Client: The target is a bacterial MmcQ/YjbR family DNA-binding protein: MDLETIRDFALSFKESSEGFPFDSDTLVFKVAGKMFLLVSLEYNPIKMSLKHLPEKGLDYREQYSSVEGAYHMNKTHWSSVVLDGSIDWETLRSWIQDSHDLVVSSLPKYKQKELRGDA

The starting nanobody, numbered sequentially, is: QVQLVESGGGSVQAGGSLRLSCAASGQTLSVATFGWFRQAPGKEREGVAALFLPIGQPYYADSVKGRFTVSLDNAKNTVYLQMNSLKPEDTALYYCAAVTDENIELHRPSDYQYWGQGTQVTVSA

Folding the sequences together gives this model.
């Protein structure tokens, strides 16, 4: 899987956007102004960082050696993934989906309904 | 509540180096970003460097890229700004700042919640 595949999926979410809020080397995807996926282009292989419940992050790191905890250990809701091919796209796609959904769950309820298509 | 105390300022000749320290205390576990800012007399406060803690991503103003390095010592809750190849234009009062919100503009002073008192850096020609 490559950057374009990740970009296409991340941008498929309603009201998602991409940008470089830190510098030109880290591509950030947001939903309603909040980050749910970061891609660090300075690495080869590239690294992808996403949000999760803390216990999910423990599970990912226990199961996959390519998953690292956050830079600052107390940021237990973040993990980074080295995209070295050891984790298939279907798995990575589900983690991106979960990260997006977690971020959406932090928004005001009227916004959550709007983004999920509820009336 | 996060308290920030800078140190390490002083006077150096152009081409010299200084390392600034920012000791953080209080509810530091909630901090998402540490930033370094500076203000020269008659100028607005400007962003110099920042460190986004979840992924360890630094930000640097164009004027300092390649010369300044921001880092964190987790054990000491201390943020550093290593300043190399200093120029007279770097003369300013340097501030450490912190914020708990992950979704901010790293260079914008108004997005930061907590501020130190500042430490003076003076670079002579």

Consultant: All structures and changes in binding here are computed, not measured.

Client: What does P54I/G56M do? In the binder's CDR2, Pro54 packs on target Trp78 and hydrogen-bonds backbone to backbone with target Tyr71, which Gly56 grazes.

Consultant: Predicted binding is essentially unchanged, so the parent sequence stays. Ile54 keeps the Trp78 contact and Met56 meets target His72, but backbone bonds to Tyr71 and His72 disappear. Gains and losses may cancel.

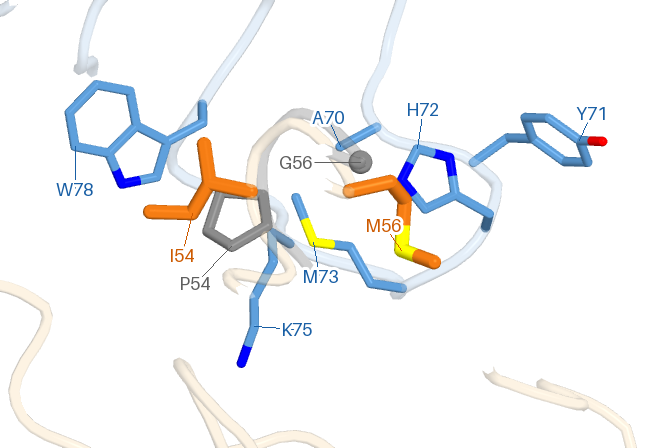
P54I/G56M near target Tyr71, His72 and Trp78, with old side chains gray, new ones orange and target residues blue. Throughout, dashed lines are the polar contacts of just the one model drawn; the discussion ignores those that don't recur across predictions.

Client: And S30R? Ser30, in CDR1, only brushes target Lys75.

Consultant: This mutant scores level with the parent sequence and is not kept. Arg30 also just brushes Lys75, so its charge apparently finds no partner.

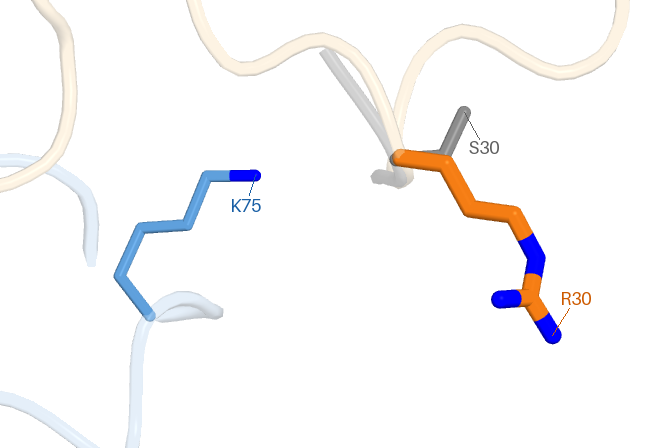
S30R beside target Lys75.

Client: What about F52V/E102Y? Binder Phe52 rests on target Phe22 and Met35. Glu102, in CDR3, forms a salt bridge with target Lys51, hydrogen-bonds to His77 and Trp78, and packs on Trp78.

Consultant: Predicted binding is greatly reduced, and no reliable pose emerges. Valine offers less hydrophobic surface and tyrosine lacks the negative charge; either could be responsible.

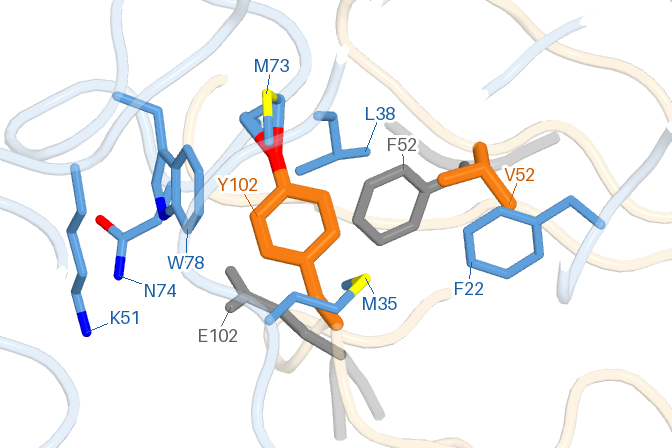
F52V/E102Y with target Phe22, Met35, Lys51 and Trp78.

Client: How does Q57R fare? Gln57, in CDR2, lies against target Phe22 and hydrogen-bonds to Thr26.

Consultant: Predicted binding is improved, and this becomes the parent sequence. Arg57 keeps the Thr26 bond and forms salt bridges with target Asp23, Asp25 and Glu42. A positive charge probably suits this acidic patch. CDR3 also gains contact with target Pro21.

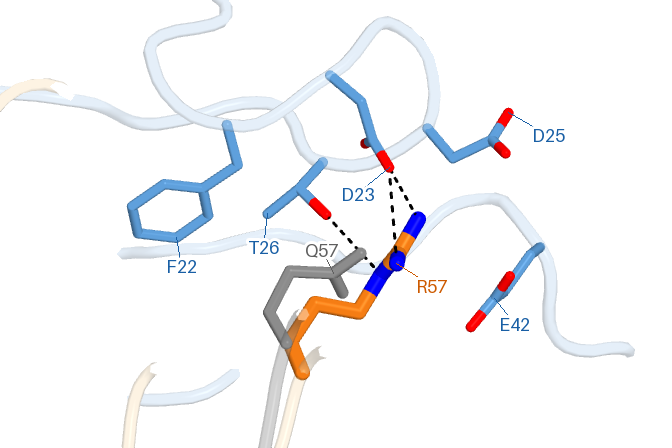
Q57R among target Asp23, Asp25, Thr26 and Glu42.

Client: And L53P/G56A? Binder Leu53 packs on target His72 and shares a backbone hydrogen bond with it; Gly56 grazes target Tyr71.

Consultant: It scores far below the parent sequence. The pose shifts, both new residues touch only lightly, and CDR1 loses its backbone bonds to target Lys75. Proline has no backbone NH and restricts the loop, which may contribute, though Ala56 could too.

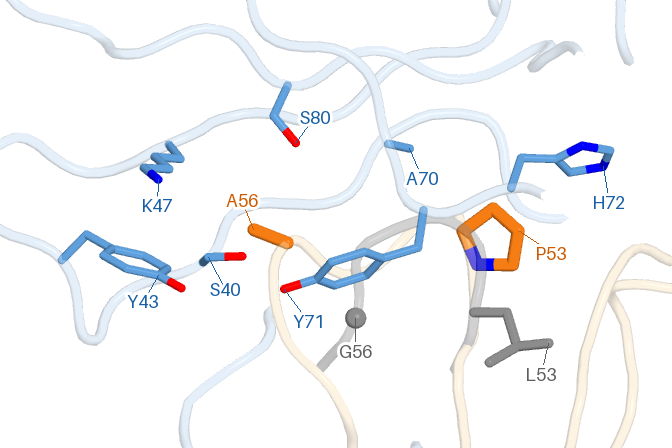
L53P/G56A near target Tyr43, Tyr71 and His72.

Client: What happens with V31W/I55L? The backbone of binder Val31 hydrogen-bonds to target Lys75, while Ile55 skims target Leu38, Ser49 and their neighbours.

Consultant: Predicted binding is sharply reduced, with no dependable pose. Tryptophan's bulk or leucine's different branching might disturb the fit, but I cannot separate them.

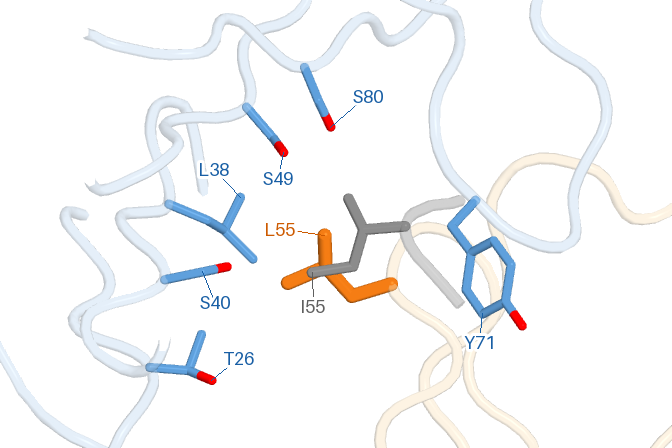
I55L near target Leu38, Ser49 and Tyr71.

Client: And F52I/R57Y? Binder Phe52 now sits against target Phe22, Met35 and Leu38; Arg57 holds the acidic patch and Thr26.

Consultant: This falls far below the parent sequence and yields no trustworthy complex. It removes both an aromatic ring from a hydrophobic surface and the charge behind the salt bridges, and either loss may matter.

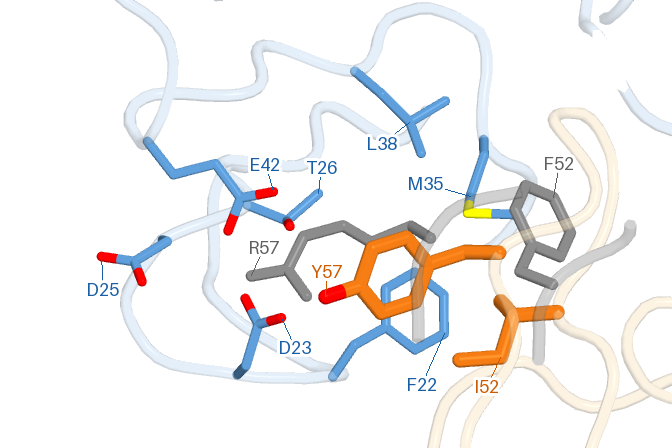
F52I/R57Y with target Phe22, Asp23, Met35 and Glu42.

Client: What of L51M/D101Y? Leu51, in CDR2, packs on target Tyr71, and Asp101, in CDR3, has no lasting target contact.

Consultant: Predicted binding is greatly reduced, and the pose is uncertain. The contacts do not explain so large a drop; these residues may help shape their loops.

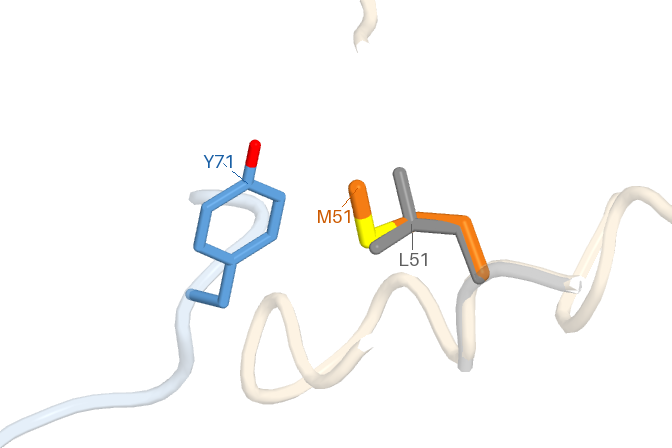
L51M overlaid on the parent sequence's pose, beside target Tyr71.

Client: How about G56H/D101I? Binder Gly56 grazes target Tyr71, and Asp101 makes no steady contact.

Consultant: The mutant scores far below the parent sequence. His56 packs on Tyr71 and Ile101 stays clear of the target, while backbone bonds to target Lys75 and His72 are lost. Asp101 might support CDR3 internally, but neither replacement for it comes alone.

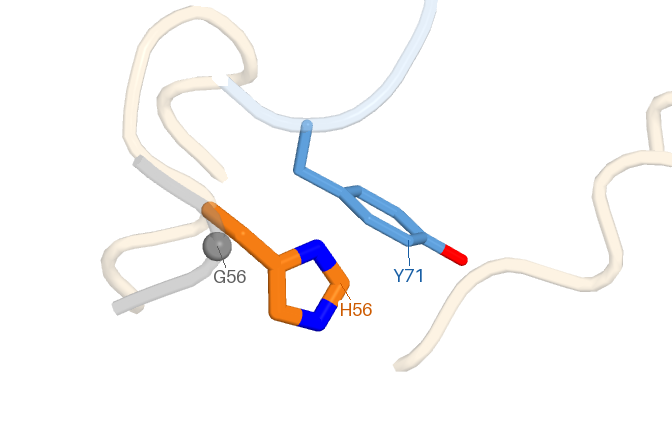
G56H beside target Tyr71.

Client: And N103G? Asn103, in CDR3, packs on target Lys34 and hydrogen-bonds to the backbone of Met35.

Consultant: Predicted binding is reduced. Gly103 merely skims that strand. Without a side chain it loses the packing and the hydrogen bond, and the loop probably becomes more flexible.

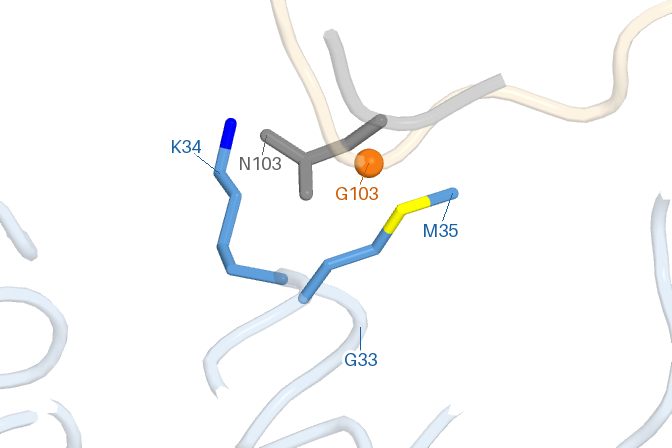
N103G near target Gly33, Lys34 and Met35.

Client: What does L106P do? Leu106, in CDR3, rests on target Phe22 and shares a backbone hydrogen bond with Pro21.

Consultant: Predicted binding is about the same, so the parent sequence stands. Pro106 gives up the bond but packs on both Pro21 and Phe22, which may compensate.

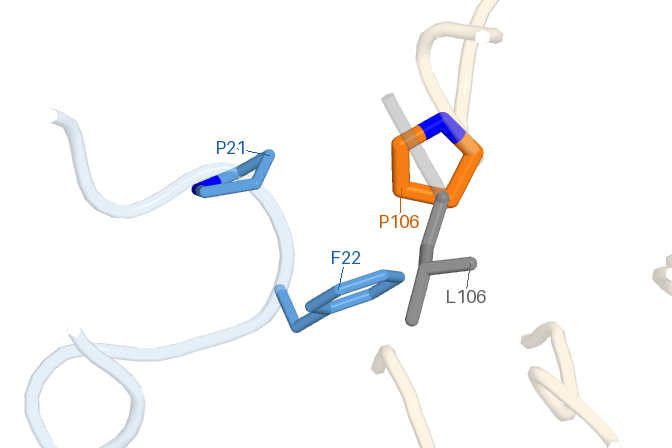
L106P against target Pro21 and Phe22.

Client: And I55V/L106F? Binder Ile55 lightly touches the target around Leu38, and Leu106 contacts target Pro21 and Phe22.

Consultant: It scores alongside the parent sequence and is set aside. Val55 packs on Leu38, and Phe106 covers Pro21 and Phe22 without the backbone bond. Position 106 seems to accept varied nonpolar shapes.

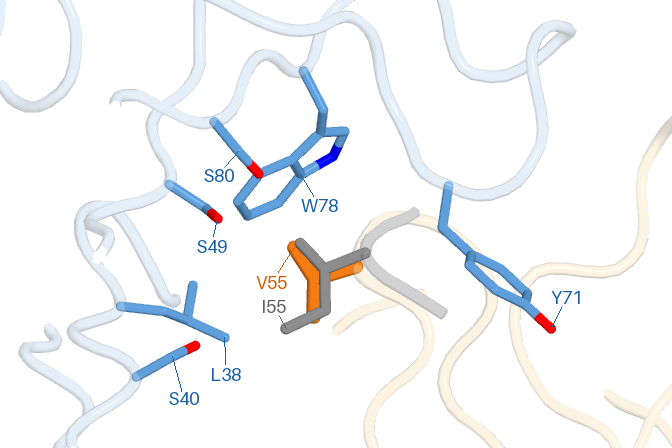
I55V near target Leu38, Ser49 and Trp78.

Client: What about I55V alone, starting from those same light contacts around target Leu38?

Consultant: Predicted binding is improved, making this the parent sequence. Val55 packs on target Leu38 and Trp78, while binder Arg57 gains packing on Phe22 and Thr26 but loses Asp25. The shorter side chain may seat better in this setting, a benefit Phe106 apparently offsets.

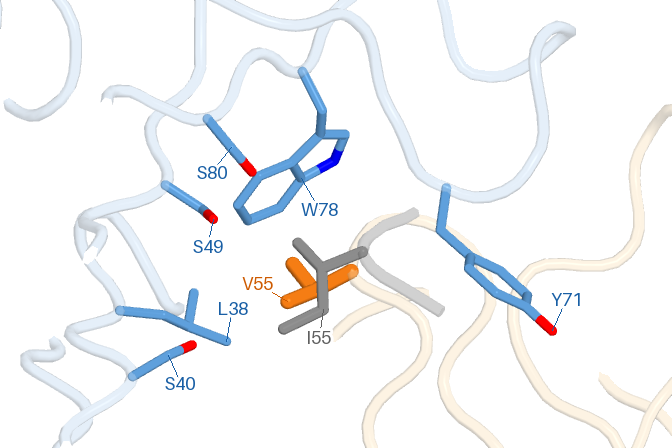
I55V with target Leu38, Ser49 and Trp78.

Client: And L29H/G56A? Leu29, in CDR1, packs on target Asn74, and its backbone hydrogen-bonds to Asn74 and Lys75. Binder Gly56 grazes target Tyr71.

Consultant: This one scores below the parent sequence. His29 keeps the backbone bonds without the packing. Ala56 meets Tyr71, but binder Val55 loses its packing on Leu38 and Trp78. CDR2 may sit less well, though neither edit can be singled out.

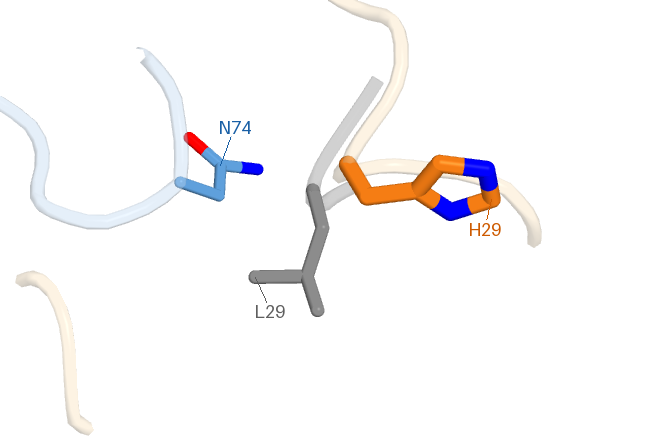
L29H beside target Asn74.

Client: How does R57Q/H107F fare? Binder Arg57 bridges to target Asp23 and Glu42, packs on Phe22 and Thr26, and hydrogen-bonds to Thr26. His107, in CDR3, has no steady contact.

Consultant: Predicted binding is improved, and both edits enter the parent sequence. Gln57 hydrogen-bonds to target Tyr43, and Phe107 brushes Phe22. Binder Tyr59 now packs on target Asp23 and Thr26, and framework Lys65 forms a salt bridge with Asp25. Other residues thus appear to take over the acidic patch, though the credit cannot be assigned to either edit.

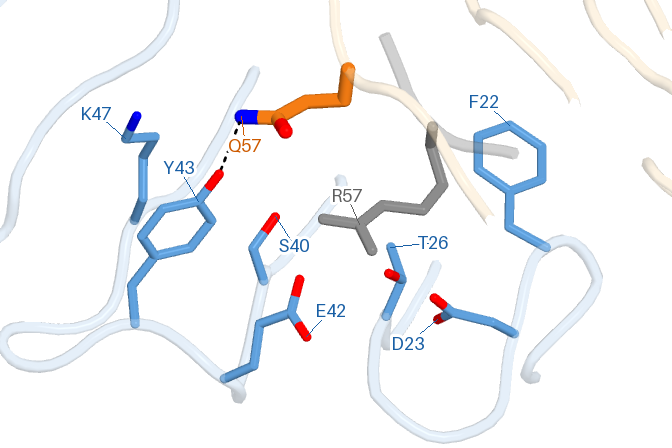
R57Q near target Asp23, Thr26, Glu42 and Tyr43.

Client: And L29S/V55I? The backbone of binder Leu29 bonds to target Asn74 and Lys75; Val55 now packs on target Ser49 and Trp78.

Consultant: It scores above the parent sequence and replaces it. Ser29 retains only the Lys75 bond, and Ile55 has the same partners as valine. The contacts offer no clear explanation for the gain.

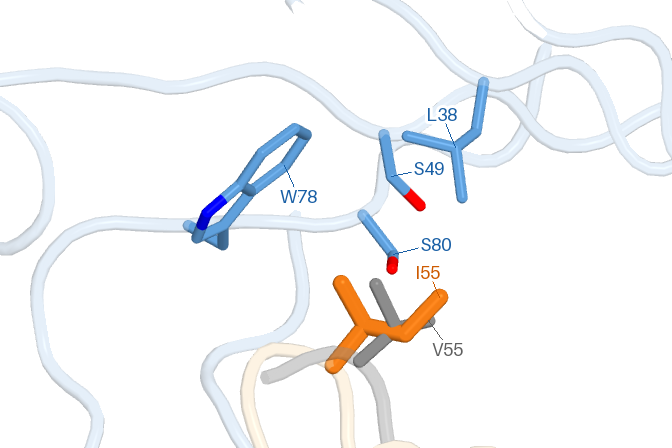
V55I among target Leu38, Ser49 and Trp78.

Client: What about F52S/F107E? Binder Phe52 packs on target Phe22 and Met35, and Phe107 brushes Phe22.

Consultant: Predicted binding is greatly reduced, leaving no convincing pose. Both edits put polar groups near a hydrophobic surface. Every replacement of Phe52 scores far below its parent sequence, suggesting that the ring matters, although each comes with a second edit.

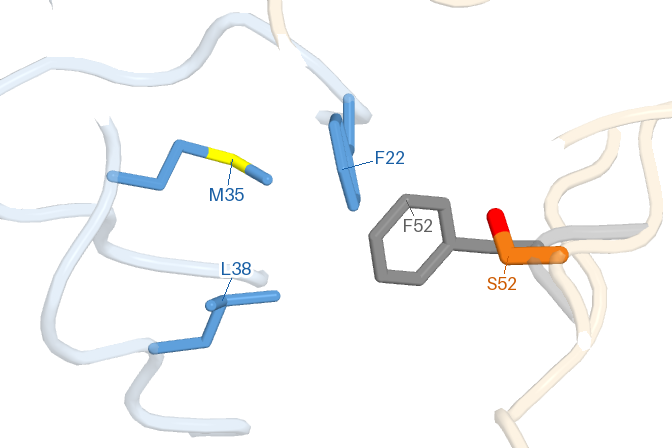
F52S overlaid on the parent sequence's pose, near target Phe22, Met35 and Leu38.

Client: And I104F? Ile104, in CDR3, lightly touches target Pro21 and Phe22.

Consultant: The mutant scores far below the parent sequence. Phe104 packs on Phe22, but binder Asn103 loses its hydrogen bond to the target's Met35 backbone. The larger ring may displace the loop, costing more than the added contact gives.

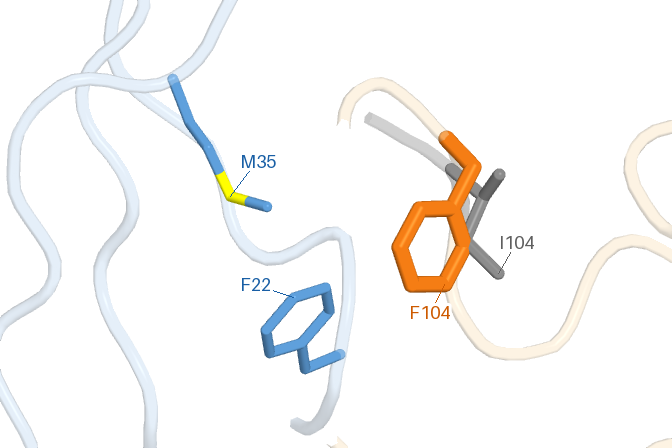
I104F near target Phe22 and Met35.

Client: Which design comes out best overall?

Consultant: The one produced by L29S/V55I: QVQLVESGGGSVQAGGSLRLSCAASGQTSSVATFGWFRQAPGKEREGVAALFLPIGQPYYADSVKGRFTVSLDNAKNTVYLQMNSLKPEDTALYYCAAVTDENIELFRPSDYQYWGQGTQVTVSA

Its predicted binding is greatly improved over the start, with a confidently modelled interface. Positions 55 and 57 have returned to their original residues, so only L29S and H107F remain, neither tested alone.

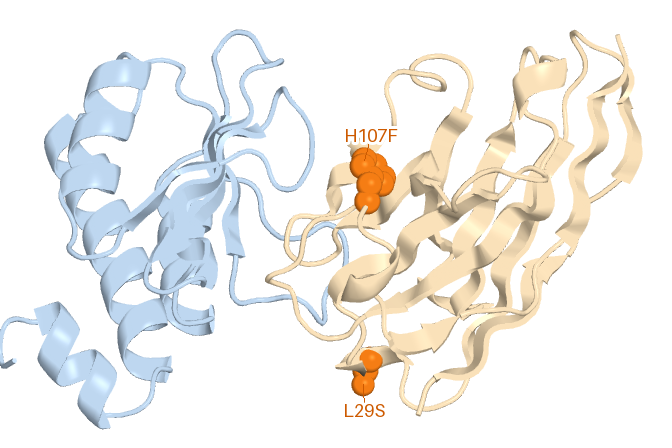
The final complex, target pale blue and binder pale orange, with side chains that differ from the start as orange spheres.

Client: So what does this target want from a binder?

Consultant: The predictions favor a hydrophobic CDR2: aromatic Phe52 on target Phe22 and Met35, Leu53 on His72 and Lys75, and Pro54 with valine or isoleucine at 55 against Trp78. In CDR3, they favor keeping acidic Glu102 opposite target Lys51, the Asn103 amide at the Met35 backbone, and a nonpolar residue at 106 on Phe22.

The target's acidic patch suits a positive partner, either Arg57 or Lys65 accompanied by Gln57 and Tyr59. CDR1 holds target Lys75 through its backbone, and a small serine is accommodated at 29.

The clearest things to avoid are glycine at 103 and phenylalanine at 104. Replacing Phe52 or Asp101, or putting proline at 53, also looks risky, though that evidence comes from paired edits. An added contact is not enough by itself: the predictions favor it only when the neighbouring loops stay well seated.